Nanobody mutations against an integration host factor-like protein

The target is the integration host factor-like helix-two turn-helix domain-containing protein from Streptomycetaceae.

Target sequence: MALPALTAEVRAEAVKKAAAVRKERGEILAQLKDGKVSLKEVLEREGTVVGKVYVRRLLESMPGIGKVRAAQLLDELEISESRRVQGLGARQKERLLELFTPAA

Starting nanobody, numbered sequentially along the chain: QVQLVESGGGMVQPGGSLRLSCAASGFIFGIYYMSWVRRAPGKGPEWVSDIFAFYGRTYYADSVKGRFTISRDNAKNTLYLQMNSLKPEDTALYYCVKQKLGRRREFDSWGQGTQVTVSS

Structure prediction before any mutation:
């Protein structure tokens, strides 16, 4: 039976891991906001730390982009407010990179 | 409906200066890349300058670099081109141009243009 695997210790460790993921996500997005990492670097990260971030939140984490401009961008790009980074296609990622990270 | 209305053209002597303006309406100005493109008599369109919607990034054709400055005021929905040290070869019809969202130098809307004439 799987019930013994959900001891207080297992539950406490799961909470600790979830908190660590949320902390890492916040740190990455803060680095993006501060210009310390590029959008390209963030979009190239694999896994759920970045992949489960709402595209709205990613846009709000771009330097100089607030909630109003982020909402306008989602509307103009025809991207749902429920869209997560992992749900972006290659062309959508390319459009975002060109918009914020101009090619040389 | 998108409208782009240029102004500020005119006649100046070589070495002179002009400032072009473009009043924009009918779209969310603050998220679109904007360009100036010019057409000299008998010539095809020539890209002059880009300004990105974010972070103040600007790019210039080699022929105008160091002499022209593109800028924008998102609160006033206005694009500018400051043209200094003008030369006769800068004589052209100057267009304010809206790019497609996220598609650099894919132009989708043009103004009617403002004439710049540089002559003695």
């Amino acid at each position: 039976m799987a019930l013994p695997a959900l001891t207080a210790e297992v539950r406490a460790e799961a909470v600790k891991k979830a908190a660590a993921v949320r902390k890492e996500r916040g740190e990455i997005l803060a680095q993006l906001k501060d210009g310390k990492v590029s959008l390209k670097e963030v979009l190239e990260r694999e896994g759920t730390v970045v992949g489960k971030v709402y595209v709205r939140r990613l846009l709000e984490s771009m330097p100089g982009i607030g909630k109003v401009r982020a909402a306008q961008l989602l509307d103009e790009l025809e991207i749902s407010e429920s869209r997560r980074v992992q749900g972006l296609g290659a062309r959508q990622k390319e459009r975002l990179l060109e918009l914020f990270t101009p090619a040389a | 409906q998108v409208q782009l209305v240029e102004s500020g053209g005119g006649m100046v002597q070589p070495g002179g200066s002009l400032r072009l303006s473009c009043a924009a309406s009918g779209f969310i100005f603050g998220i679109y890349y904007m360009s100036w493109v010019r057409r000299a008599p008998g010539k095809g369109p020539e890209w002059v300058s880009d300004i990105f919607a974010f972070y103040g990034r600007t790019y210039y054709a080699d022929s105008v670099k160091g002499r022209f400055t593109i800028s924008r005021d998102n609160a006033k929905n206005t694009l500018y081109l400051q043209m200094n040290s003008l030369k006769p070869e800068d004589t052209a019809l100057y267009y304010c141009v809206k790019q497609k969202l996220g598609r650099r130098r894919e132009f989708d809307s043009w103004g009617q243009g403002t004439q710049v004439t540089v002559s003695s």

Every structure and binding outcome here is a computed prediction, not a measurement.

1. Following R57→Y in CDR2, predicted affinity increases over the starting design. Tyrosine lies against target P102, as arginine did, and an aromatic face may suit the proline ring better. Elsewhere, a hydrogen bond to the target's A103 backbone passes from binder R104 to Y59, and binder R103 comes near the like charge of target R95. This mutant becomes the working design.

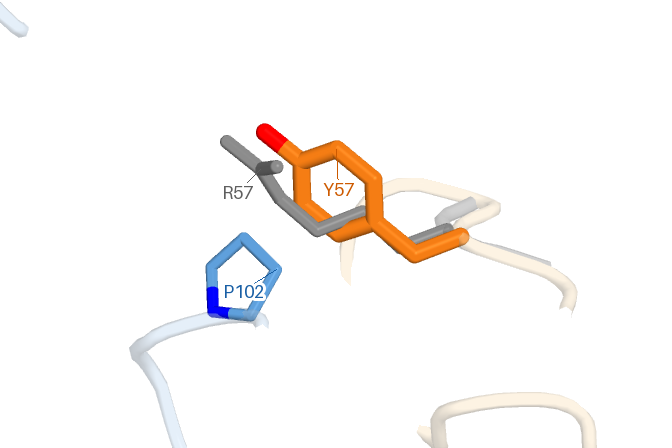
R57→Y beside target P102, with the old side chain gray, the new one orange and target residues blue. Throughout, dashed lines are the polar contacts of just the one model drawn; the description keeps to bonds found in a majority of the models.

2. Introduced into CDR2, Y55→M compromises predicted affinity. Tyrosine rests on target P63 and F100 and hydrogen-bonds to the P63 backbone. Methionine, with neither ring nor hydroxyl, keeps only F100, which probably explains the loss. Y55 stays.

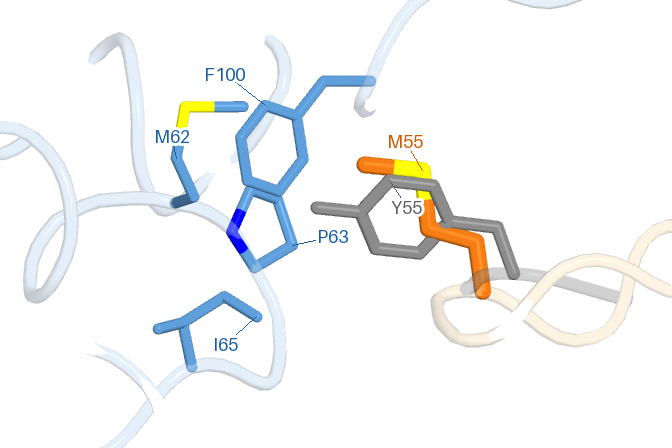
Y55→M with target M62, P63, I65 and F100.

3. The modelled interface for I31→L + Y59→L is likely on a par with that of the working design. In CDR1, L31 adds target Q72 to its helix contacts, while in CDR2, L59 gives up the bond to target A103 and finds no lasting partner. The effects could be small or could cancel, and neither mutation is kept.

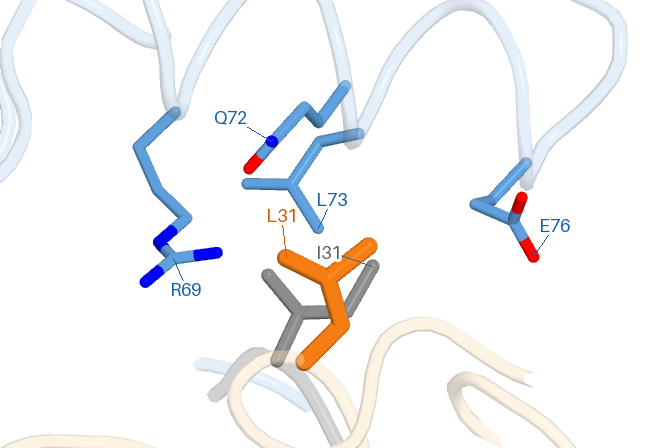
I31→L with target R69, Q72, L73 and E76.

4. Predicted affinity decreases following F54→I in CDR2. Phenylalanine spans target I65 and F100 in the loops and R69 and L73 on a helix. Isoleucine reaches only the loop pair, suggesting that this patch needs size as well as hydrophobicity. F54 stays.

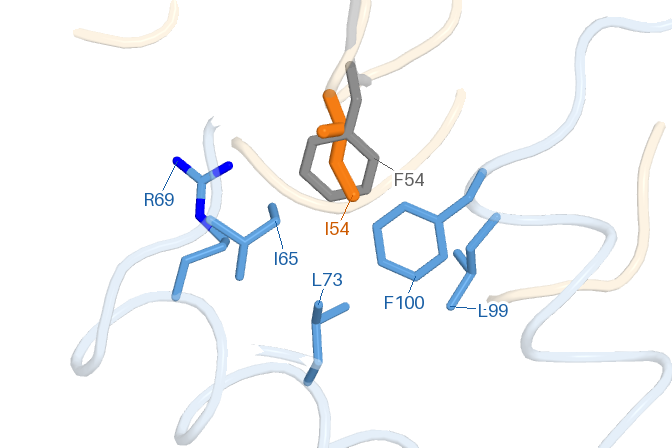
F54→I among target I65, R69, L73 and F100.

5. Together, F54→V + Y59→H severely compromise predicted affinity and are dropped. V54 holds only target I65, and binder Y33 loses its bonds to the target's E98 and L99 backbone. H59 keeps the bond to target A103 and adds packing, so valine is the likelier cause, though the pair does not isolate it.

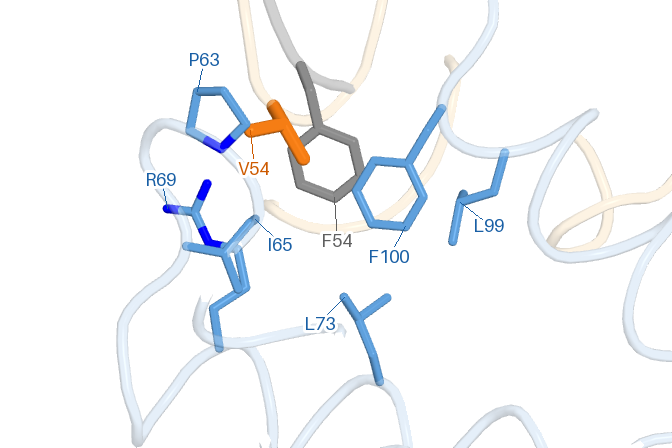
F54→V among target I65, R69, L73 and F100.

6. For F52→Q + Y59→F, both in CDR2, the modelled interface is likely better than the working design's. Q52 trades packing on target P102 for hydrogen bonds to the L99 and F100 backbone. F59 makes the opposite trade, losing its bond but lying along target P102, A103 and A104. Binder Y33 loses its bond to target L99. Either mutation may supply the gain, and both are carried forward.

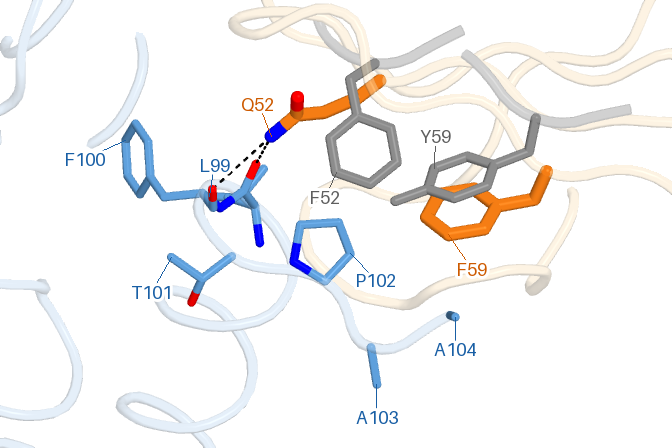
F52→Q + Y59→F along target L99 to A104.

7. Predicted affinity is maintained following I31→L alone. Leucine keeps target R69, L73 and E76 and again adds Q72, without evident benefit. The two equally sized side chains seem interchangeable here, and I31 stays.

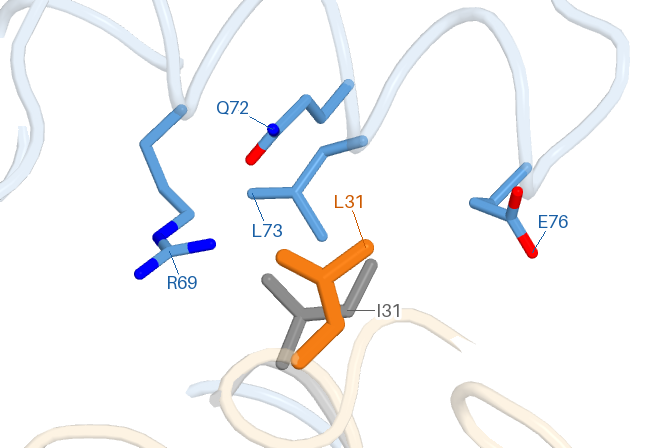
I31→L against target R69, Q72, L73 and E76.

8. Introduced into CDR3, R103→W + R104→G greatly weaken predicted binding, leaving no reliable model of the complex. Binder R103 sat near the like charges of target R91 and R95, while R104 lay against target E98 and bonded to the A103 backbone. Lost R104 contacts, tryptophan's bulk or glycine's flexibility may outweigh any relief of repulsion. Both arginines stay.

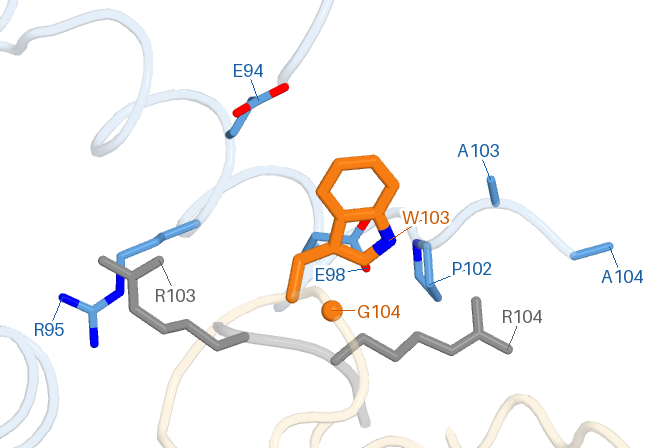
R103→W + R104→G laid onto the earlier design's pose, near target R95, E98 and A103.

9. The modelled interface for Q52→L + F54→V is likely far worse than the working design's, and the binder cannot be placed with confidence. Leucine cannot make glutamine's side-chain bonds to the target backbone, and valine lacks phenylalanine's reach. Both may contribute, and neither is kept.

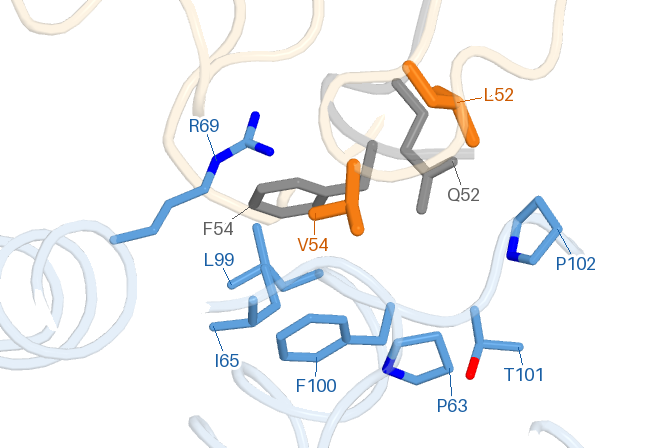
Q52→L + F54→V with target I65, R69, L99 and F100.

10. Predicted affinity falls sharply following Y32→F + L101→T, and no dependable binding arrangement emerges. In CDR1, phenylalanine lacks the hydroxyl that bonded to target E76. In CDR3, a small polar threonine replaces a leucine nestled among target L73, E76, L77 and L99. Their shares of the loss cannot be separated, and both are discarded.

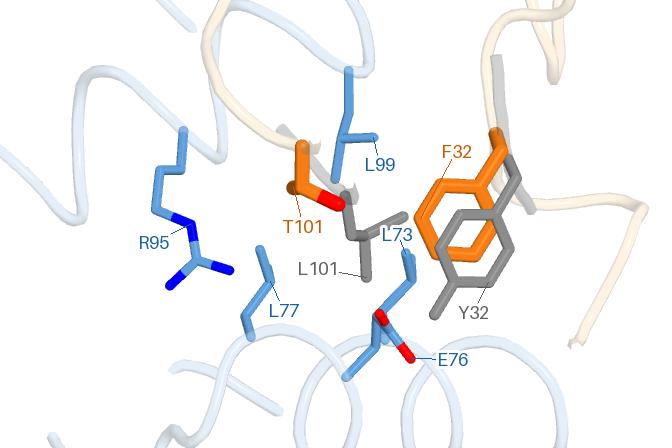
Y32→F + L101→T with target L73, E76, L77 and L99.

11. Introduced into CDR1, Y33→H improves predicted affinity. Histidine gives up contact with target P102 but bonds to the backbone of both E98 and L99, where tyrosine bonded only to E98. The smaller ring may fit this helix end better. Binder Q52 also exchanges its bond to target L99 for one to T101. H33 joins the working design.

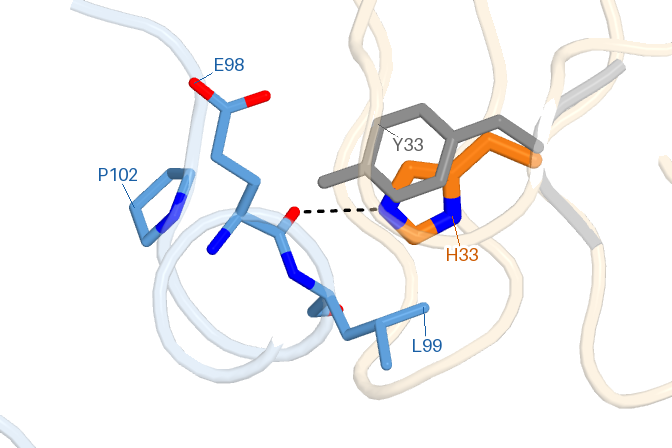
Y33→H beside target E98, L99 and P102.

12. For I31→V, the modelled interface is likely worse than the working design's. One carbon smaller, valine retains target L73 but loses R69 and E76. New contacts from binder Y32 and A53 apparently fail to compensate, so I31 stays.

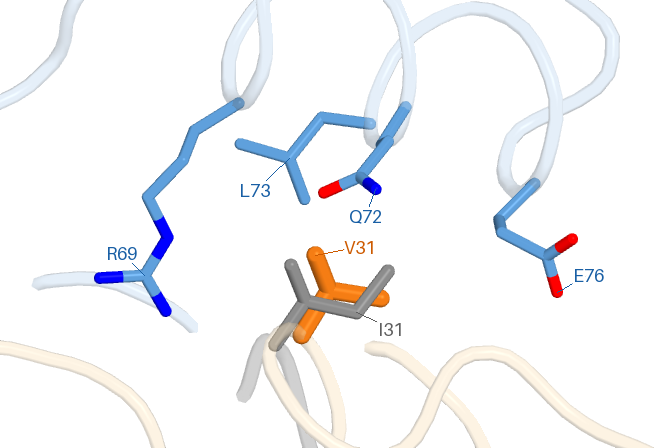
I31→V with target R69, Q72, L73 and E76.

13. Predicted affinity decreases steeply following Y55→I. Isoleucine loses both the bond and the packing at target P63 and only grazes F100. A short, branched side chain seems unable to bridge these two loops, and Y55 stays.

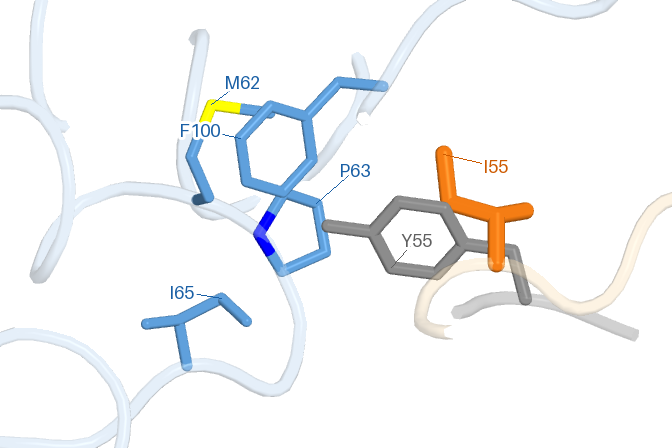
Y55→I with target M62, P63, I65 and F100.

14. Placed in the working design, Y57→L severely compromises predicted affinity. Leucine still touches target P102, but binder Y55 loses its bond to target P63. The ring at 57 may help position its neighbour, although the contacts hardly explain so large a drop. Y57 stays.

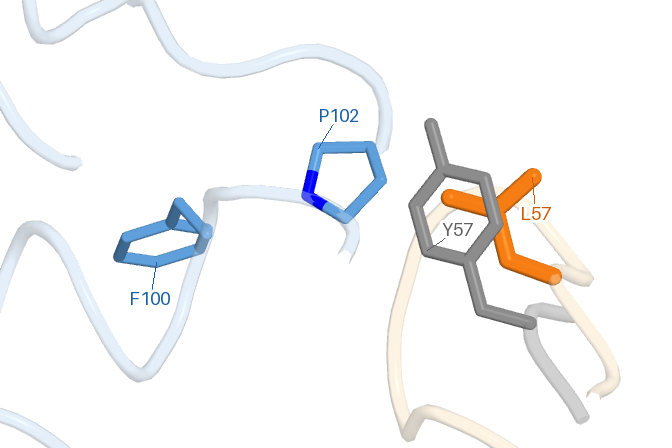
Y57→L beside target F100 and P102.

15. The modelled interface for L101→E is likely far worse than the working design's, with no trustworthy placement of the binder. Leucine sat against target E76, L77 and L99. Glutamate would bring a charge between hydrophobic side chains and next to another acid, a plausible reason for the loss. L101 stays.

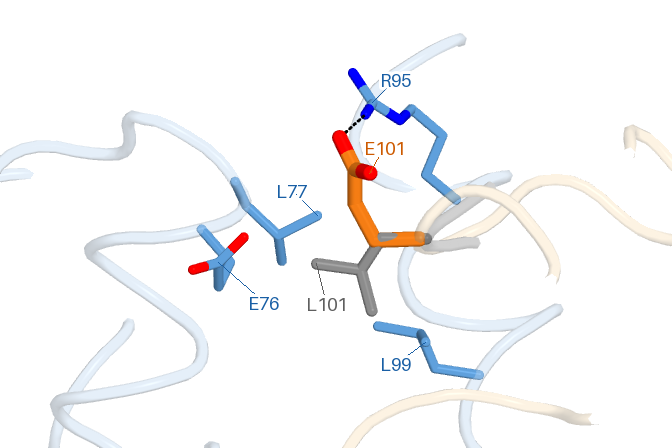
L101→E among target E76, L77, R95 and L99.

16. Predicted affinity drops greatly following Y57→T + G102→W, and the bound geometry becomes uncertain. Threonine removes the ring lying on target P102. In CDR3, glycine only brushed target R95, E98 and L99, but there may be no room for tryptophan. Either could be responsible, and neither is kept.

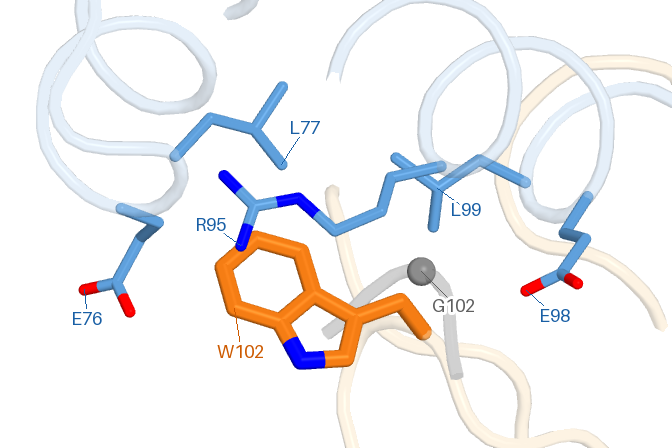
G102→W near target R95, E98 and L99.

17. Introduced alone, F54→N compromises predicted affinity. Asparagine keeps target F100 and bonds to the L99 backbone, while binder H33 loses its own bond there. Packing on target I65, R69 and L73 disappears, which a polar contact apparently cannot repay. F54 stays.

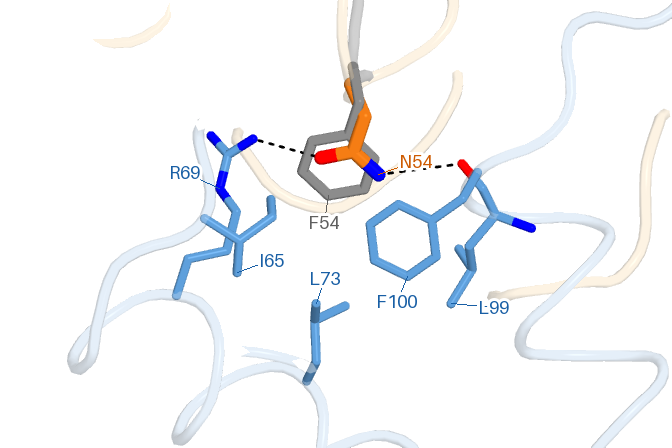
F54→N among target I65, R69, L73, L99 and F100.

18. For Q52→L + Y55→V, the modelled interface is likely far worse than the working design's. The bonds to the target backbone at T101 and P63 vanish, and the new side chains merely skim target P102 and F100. Binder I28 and I31 also lose some helix contact. Both mutations may cost something, and both are dropped.

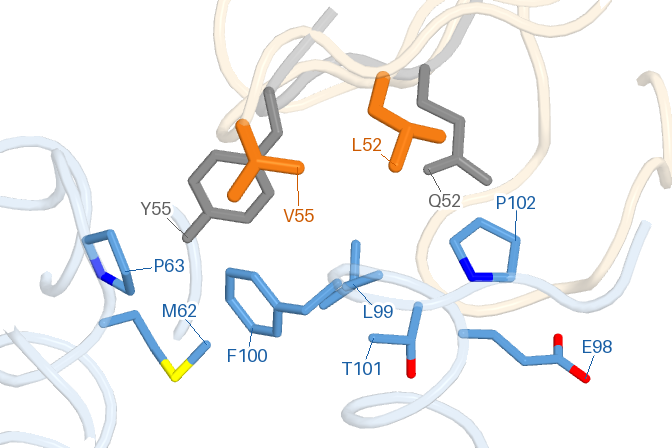
Q52→L + Y55→V with target P63, F100, T101 and P102.

19. Predicted affinity decreases following Y55→M in the current working design. This time methionine touches target P63 and loses F100, again without the backbone bond. In both backgrounds it covers only one of tyrosine's two partners, so Y55 stays.

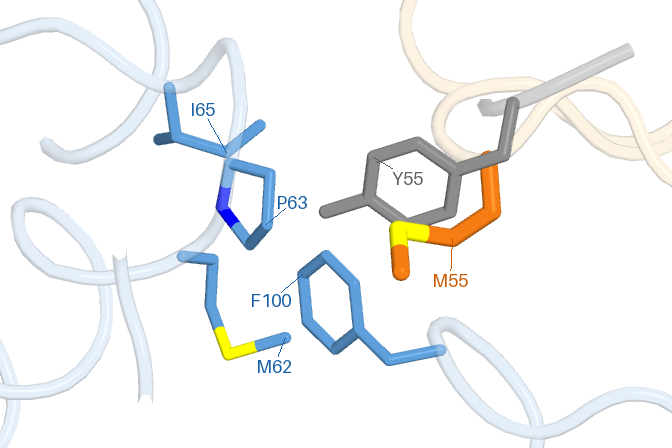
Y55→M beside target M62, P63, I65 and F100.

The best design is mutant 11, carrying Y33→H + F52→Q + R57→Y + Y59→F. Its interface is modelled with confidence, and it is predicted to bind far better than the start.

Final sequence: QVQLVESGGGMVQPGGSLRLSCAASGFIFGIYHMSWVRRAPGKGPEWVSDIQAFYGYTFYADSVKGRFTISRDNAKNTLYLQMNSLKPEDTALYYCVKQKLGRRREFDSWGQGTQVTVSS

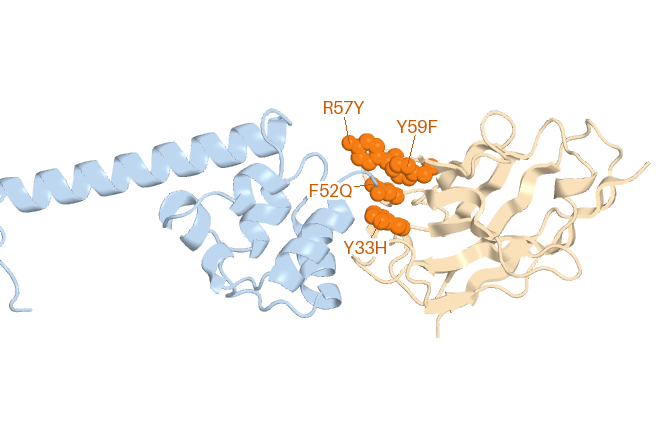
The final complex, with the target pale blue, the binder pale orange and side chains that differ from the start as orange spheres.

Against this target, the predictions favor an aromatic CDR2. Binder F54 spans target I65, R69, L73 and F100, Y55 bridges target P63 and F100 while bonding to the backbone, and Y57 covers target P102. They also favor polar side chains facing the target backbone from E98 to T101: histidine at binder position 33, and glutamine at 52, whose benefit is seen only together with F59.

Along the target's helices, the models prefer isoleucine or leucine at binder position 31 and a hydrophobic leucine at 101. Binder Y32, G102, R103 and R104 are prudent to keep, though the evidence comes only from paired mutations. The changes to avoid are replacing the rings at binder positions 54, 55 or 57 with nonaromatic side chains, shortening 31, and putting an acid at 101.